Engineer: How does a nanobody grip a site that combines strands of mostly small or polar residues with helices bearing long, water-loving side chains? The target is a YbaB/EbfC DNA-binding family protein from Catellatospora, and numbering is sequential along each chain, with no antibody scheme.

Target: MFGDPEEGYRRVDDWQAAIEARAARARELAQRQSELGATVSVAEGSVTATVDHSGRLTTLKLDDRVRGWSLEKLSRTVIEANDAARQAVRTQLDQLIDEAGLRDAP

Starting nanobody: QVQLVESGGGLVQPGGSLRLSCAASGFTLSTYNVAWFRQAPGKEREGVSWLLSLLGTTTYVDSVKDRFTISRHNANNTVYLQMNMLKPEDTAIYYCAAIPPTFYSRGSSGYKYWGQGTQVTVSS

Co-folded model of the target and the binder:
Amino acid sequence: MFGDPEEGYRRVDDWQAAIEARAARARELAQRQSELGATVSVAEGSVTATVDHSGRLTTLKLDDRVRGWSLEKLSRTVIEANDAARQAVRTQLDQLIDEAGLRDAP
Amino acid sequence: QVQLVESGGGLVQPGGSLRLSCAASGFTLSTYNVAWFRQAPGKEREGVSWLLSLLGTTTYVDSVKDRFTISRHNANNTVYLQMNMLKPEDTAIYYCAAIPPTFYSRGSSGYKYWGQGTQVTVSS
Repeated sequence: MFGDPEEGYRRVDDWQAAIEARAARARELAQRQSELGATVSVAEGSVTATVDHSGRLTTLKLDDRVRGWSLEKLSRTVIEANDAARQAVRTQLDQLIDEAGLRDAP
Repeated sequence: QVQLVESGGGLVQPGGSLRLSCAASGFTLSTYNVAWFRQAPGKEREGVSWLLSLLGTTTYVDSVKDRFTISRHNANNTVYLQMNMLKPEDTAIYYCAAIPPTFYSRGSSGYKYWGQGTQVTVSS
């Protein structure tokens, strides 16, 4: 079937190198994703929320304007800010994946 | 034309101080998140300090905490990095970078505008 044994060795080495390169790039992409986050402000700056790449709320800032709010309004607004921040980081993660795909295209 | 320009680098002795400036033209820096990065010879670029515009907060990598202070001066569209108690390990090219206020990154990914860098050398 194959008249050149050295061709077989070169093909195997090429495949191993390609696998290792792909794995290294996957680790790099995962690291870049883990470093992303988003901050969103709602209610004209009254509530500001920050989430990390996994969507975990890491910071919540309340402006003095909220002192006059009911606890119910405050609670709803905090959830709104958190949801918006989670959506923003999802968008950033999608963009990073798209850019990595474009850079990988031959 | 949009650009960020760093200045204020130089040669200092250990224990000395420097203040880096990052001046923006062509856009309003106060509406962006701003970060300082550094790259030492043979090393990867690493984040140093972050100023989050919507939160009004600053953060630092542990190795520079209590020695470096990031601040903003909106009237001149400039962000500063005050570096005190400098060590030889702080020797690097320092870059400022800006990203829209809804996003941030502790690594270099996603930053929209970058300066060309300013050299800081800490040596006796």

Analyst: The structures and binding outcomes here all come from prediction, with nothing measured. At the start, the binder's CDR3 loop forms backbone-to-backbone hydrogen bonds with target Glu35, Gly37 and Thr39, while CDR2 lies against the strands.

Engineer: What does L54W+G107V do?

Analyst: Binder Leu54 rests on target Thr39 and Ser41, and binder Gly107 grazes target Glu35. Computed binding goes down, and the mutant has no reliable placement. Either larger side chain might crowd the interface.

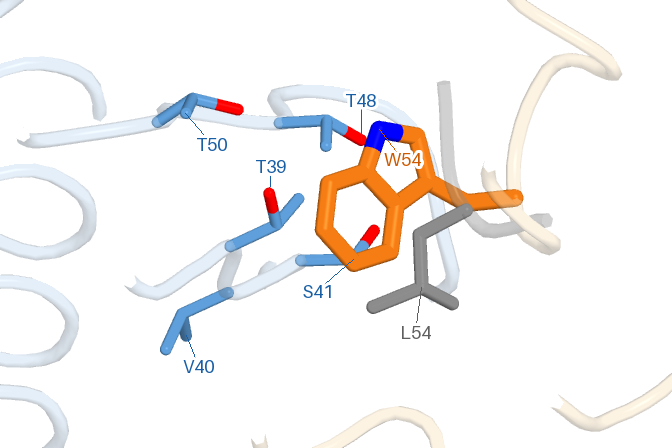
L54W is overlaid on the earlier pose near target Thr39 and Ser41, with the old side chain gray, the new one orange and target residues blue. The close-ups each come from a single predicted structure, whose polar contacts are dashed; the discussion ignores those that don't recur across predictions.

Engineer: What about L55N+I99Y?

Analyst: Binder Leu55 lies against target Thr39, Thr48 and Thr59, and its backbone hydrogen-bonds to target Lys61. Binder Ile99 just reaches target Gln92. This mutant is expected to be a weaker binder, and its position is uncertain. Asparagine may suit the threonine methyl groups less well than leucine does, though the tyrosine could also be responsible.

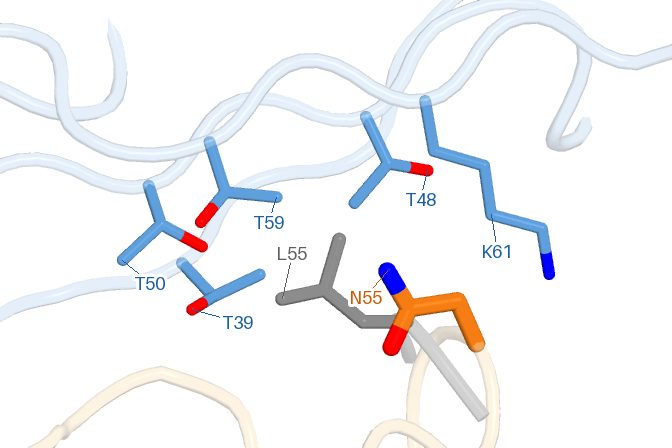
L55N is overlaid on the earlier pose beside target Thr39, Thr48 and Thr59.

Engineer: And S108T?

Analyst: Binder Ser108, in CDR3, has no lasting contact with the target. Computed binding is about the same. Threonine makes no lasting contact either, which probably explains it, and the starting design remains the best design so far.

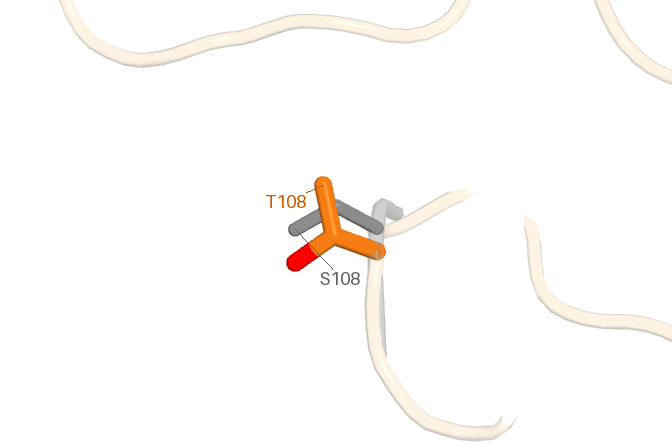
S108T is shown with no target residue near enough to draw.

Engineer: How does G56D+T102V fare?

Analyst: Binder Gly56, in CDR2, has no regular target partner, while binder Thr102 pairs its backbone with that of target Thr39. The modelled interaction gets stronger, and both substitutions are kept. Val102 retains the pairing, Asp56 finds no partner, and binder Leu55 loses its hydrogen bond to target Lys61, so the contacts don't explain the gain. Valine's preference for extended backbones might help, but neither substitution is isolated.

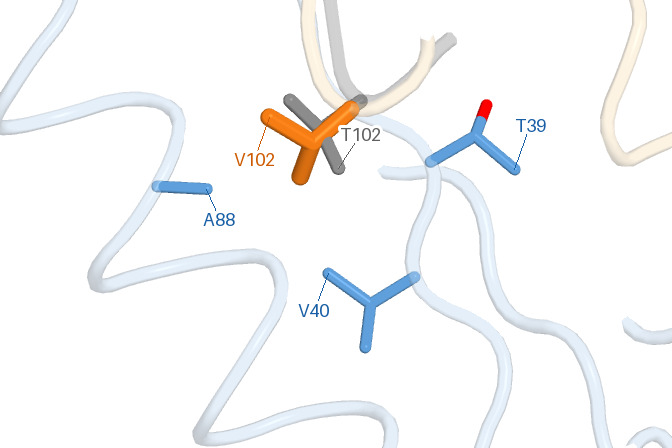
T102V is shown with target Thr39, Val40 and Ala88.

Engineer: What happens with F103T?

Analyst: Binder Phe103 leans on Ala88 and Gln92 in a target helix. The mutant is less likely to bind, by the model. Threonine touches the same residues, but its small side chain probably covers them less fully than a ring. Phenylalanine stays.

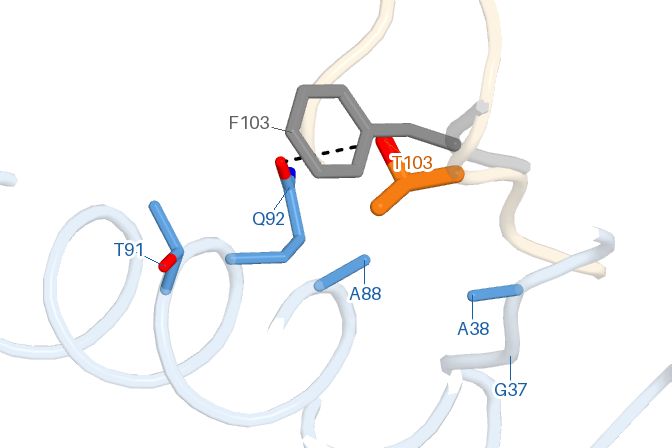
F103T appears beside target Ala88, Thr91 and Gln92.

Engineer: And V102T+Y104F?

Analyst: Binder Val102 and Tyr104 pair their backbones with target Thr39 and Gly37, respectively, and the tyrosine also lies against target Gly37, Ala38 and Thr50. The modelled interaction gets weaker. Both pairings survive, but Phe104 rests only on target Gly37. The cost could come from losing the tyrosine hydroxyl, giving up valine, or both.

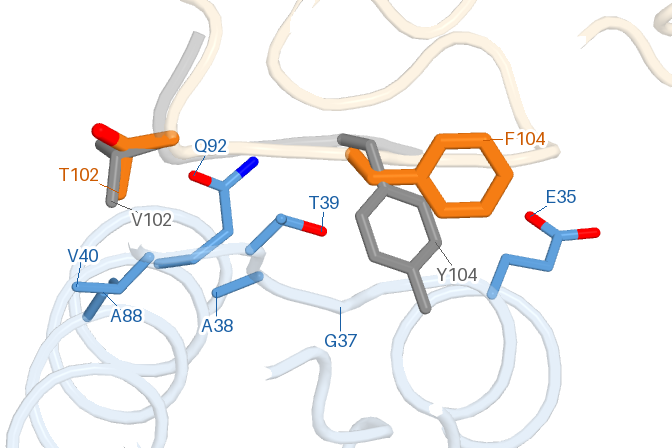
V102T+Y104F is shown with target Gly37, Ala38 and Thr39.

Engineer: What does S105F+S109Y do?

Analyst: Binder Ser105 brushes target Glu35 and Leu36, and binder Ser109 hydrogen-bonds to target Arg32. Computed binding goes down sharply, with no dependable arrangement of the complex. Rings may not fit where these serines sit, and the bond to arginine may be lost.

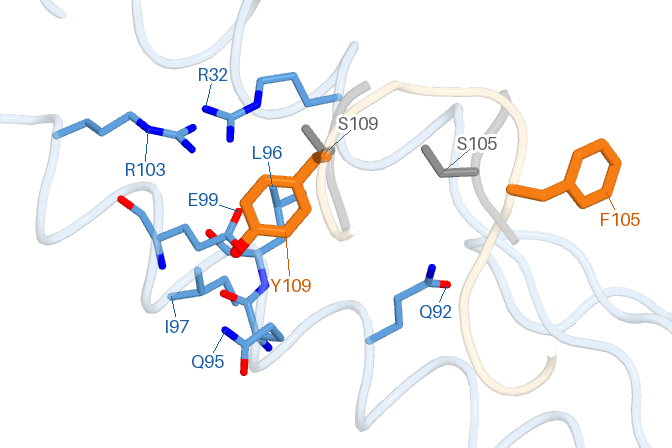
S105F+S109Y is overlaid on the earlier pose near target Arg32, Gln92 and Leu96.

Engineer: What about L55A on its own?

Analyst: In the best design so far, binder Leu55 touches target Thr39, Thr48 and Lys61. The alanine mutant is expected to be a weaker binder and cannot be placed with confidence. Leucine probably reaches nonpolar parts of those side chains that alanine cannot. Even polar residues offer carbon surfaces to pack against.

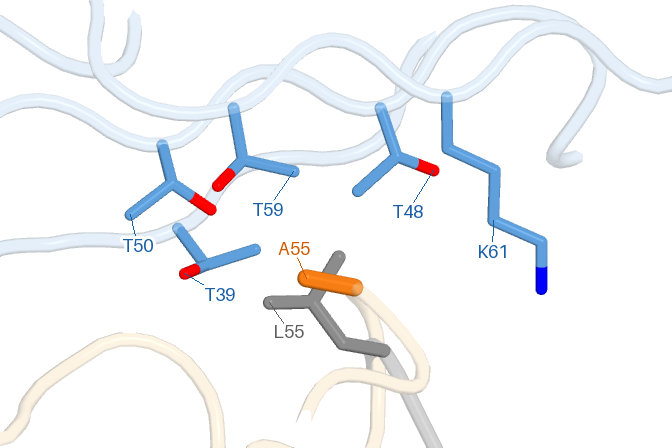
L55A is shown with target Thr39, Thr48 and Lys61.

Engineer: And Y104R+S109R?

Analyst: Binder Tyr104 pairs with target Gly37 and covers the neighboring strand surface, while binder Ser109 bonds to target Arg32. By the model, this mutant is far less likely to bind. Its contacts are unresolved. Arg109 might be repelled by target Arg32, though either long, charged side chain could be at fault.

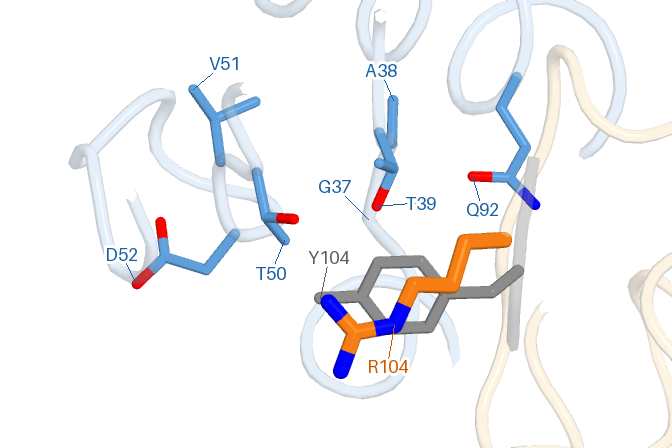
Y104R is overlaid on the earlier pose near target Gly37, Thr50 and Asp52.

Engineer: How does S105V fare?

Analyst: Binder Ser105 has only glancing contact with target Glu35 and Leu36. The modelled interaction gets much weaker, and no trustworthy pose emerges. Such light contact doesn't explain so large a loss. The serine sits between backbone-paired residues, so a branched, nonpolar replacement may disturb the loop's shape.

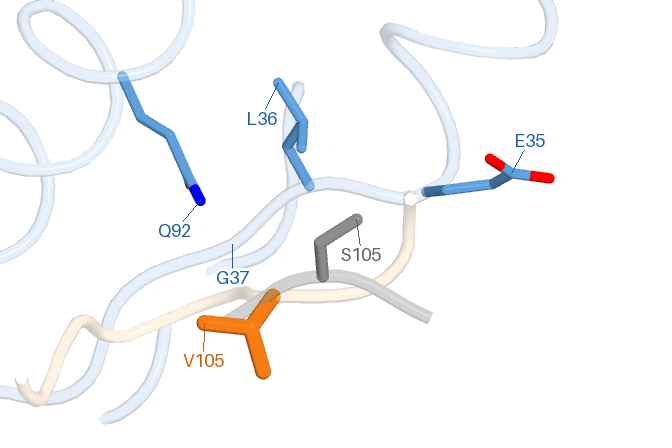
S105V is overlaid on the earlier pose beside target Glu35, Leu36 and Gly37.

Engineer: What happens with Y104T?

Analyst: Binder Tyr104 lies on target Gly37, Ala38 and Thr50, with a backbone bond to the glycine. Computed binding goes up, making this the best design so far. Thr104 gives up the ring's packing but keeps the backbone bond and adds a side-chain hydrogen bond to the backbone of target Gly37. A hydroxyl held close to the main chain probably reinforces the pairing.

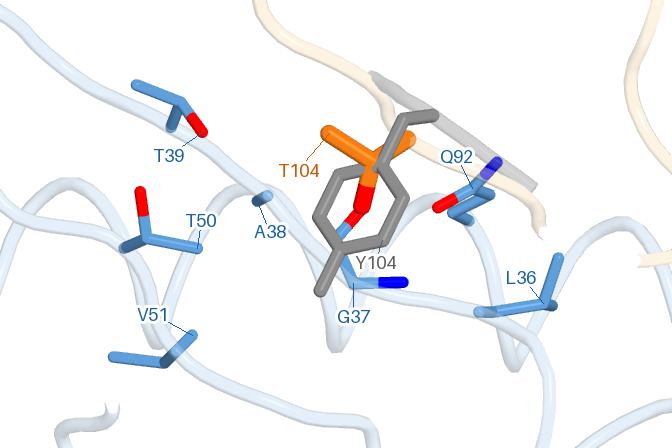
Y104T appears with target Gly37, Ala38 and Thr50.

Engineer: And L55P+T104Y?

Analyst: Binder Leu55 now rests on target Thr39, and binder Thr104 holds target Gly37 through both backbone and side chain. This mutant is expected to be a much weaker binder, with no settled placement. Tyrosine removes the short-reach hydroxyl, while proline restricts the backbone and may distort CDR2. Their shares of the loss are unknown.

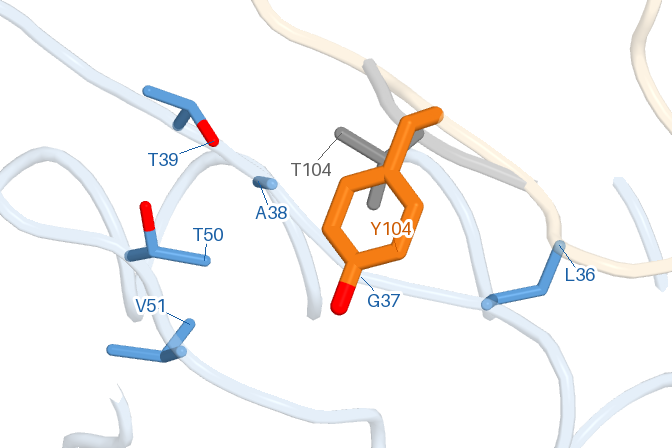
T104Y is shown with target Gly37, Ala38 and Thr50.

Engineer: What does F103Y+R106L do?

Analyst: Binder Phe103 sits against target Ala88 and Gln92, and binder Arg106 pairs its backbone with target Glu35. Computed binding goes down steeply, leaving the pose in doubt. Leucine could make the same backbone bond, so the contacts offer no clear explanation. The lost charge or the added hydroxyl might matter.

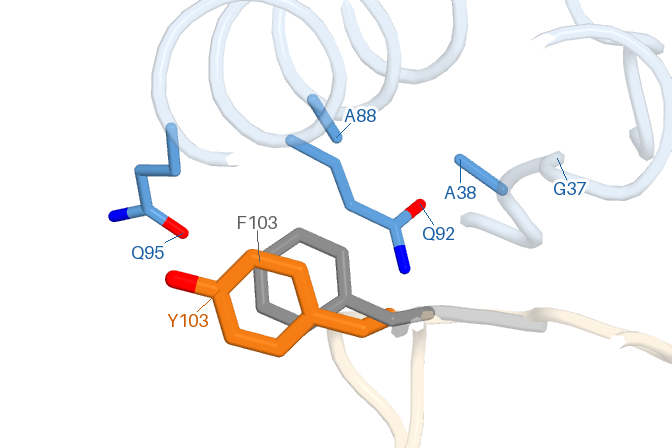
F103Y is overlaid on the earlier pose near target Ala88, Gln92 and Gln95.

Engineer: What about L52N+F103Y?

Analyst: Binder Leu52, in CDR2, has no consistent target contact, and binder Phe103 again starts against target Ala88 and Gln92. The mutant is more likely to bind, by the model, and both substitutions carry forward. Tyr103 keeps the helix contacts, while Asn52 touches and hydrogen-bonds to target Thr39. Binder Leu54 gains packing against target Val40 and Ser41, as does binder Leu55 against target Thr48.

The amide may help seat CDR2, though its effect isn't isolated. Since tyrosine is tolerated here, R106L becomes the likelier cause of the previous loss.

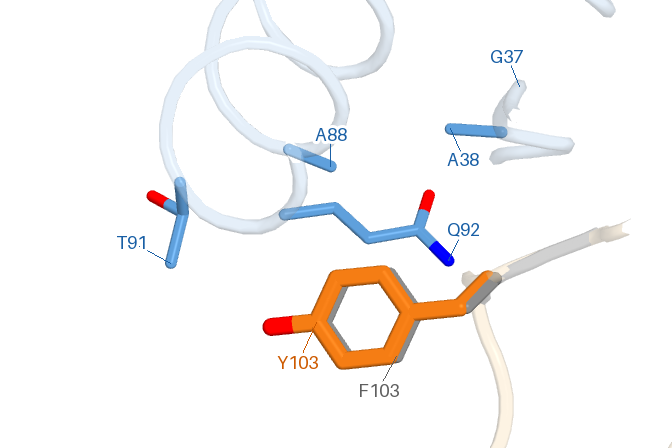
F103Y appears beside target Ala88, Thr91 and Gln92.

Engineer: And V34T+K112Q?

Analyst: Neither binder Val34 in CDR1 nor binder Lys112 in CDR3 keeps in contact with the target. The modelled interaction is essentially unchanged, probably because the replacements don't engage it either. Neither is kept.

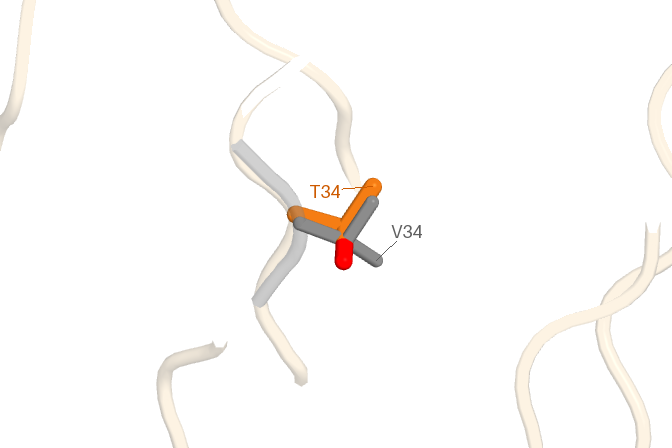
V34T is shown with no target residue within drawing range.

Engineer: How does N52F fare?

Analyst: Binder Asn52 nestles against target Thr39 and hydrogen-bonds to it. The mutant is far less likely to bind, by the model, and has no convincing pose. Phenylalanine cannot make that bond, but neither could the earlier leucine, so the ring's bulk may add to the damage.

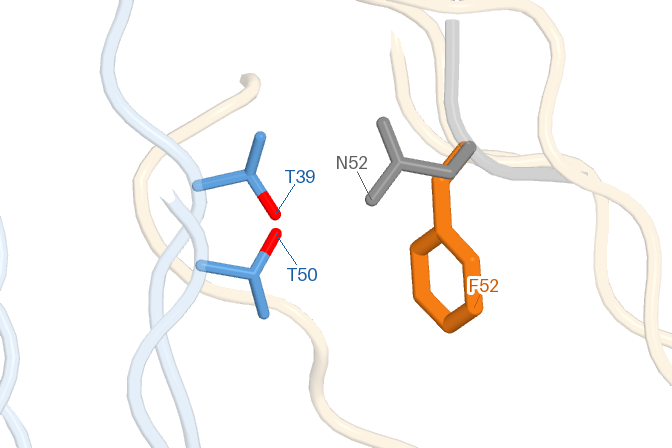
N52F is overlaid on the earlier pose beside target Thr39 and Thr50.

Engineer: Which design is best overall?

Analyst: It carries L52N+G56D+T102V+F103Y+Y104T and is expected to be a much stronger binder than the start, with moderate confidence in its predicted interface.

Its sequence: QVQLVESGGGLVQPGGSLRLSCAASGFTLSTYNVAWFRQAPGKEREGVSWLNSLLDTTTYVDSVKDRFTISRHNANNTVYLQMNMLKPEDTAIYYCAAIPPVYTSRGSSGYKYWGQGTQVTVSS

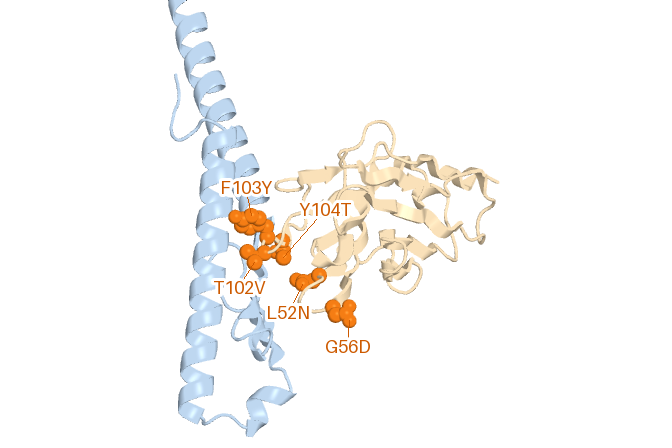
The final complex shows the target in pale blue and the binder in pale orange, with side chains that differ from the start as orange spheres.

Engineer: So what does this target want from a binder?

Analyst: The predictions favor backbone pairing from binder positions 102, 104 and 106 to target Thr39, Gly37 and Glu35. Threonine is the best residue tried at 104, where it finally hydrogen-bonds to the backbone of both target Gly37 and Ala38. Binder Val102 ends up against target Thr39 and Val40, though its separate benefit is uncertain. Toward the helices, the predictions favor an aromatic ring at binder 103 over target Ala88 and Gln92, and keeping binder Ser109 beside target Arg32.

In CDR2, they favor a compact hydrogen-bonding residue at 52, facing target Thr39, and leucines at 54 and 55 across the strand surface. Single substitutions argue against a ring at binder 52, alanine at 55, threonine at 103 and valine in place of the small, polar Ser105. Tryptophan at 54, proline at 55, leucine at 106 and large residues at 109 also look unfavorable, although that evidence comes only from paired substitutions.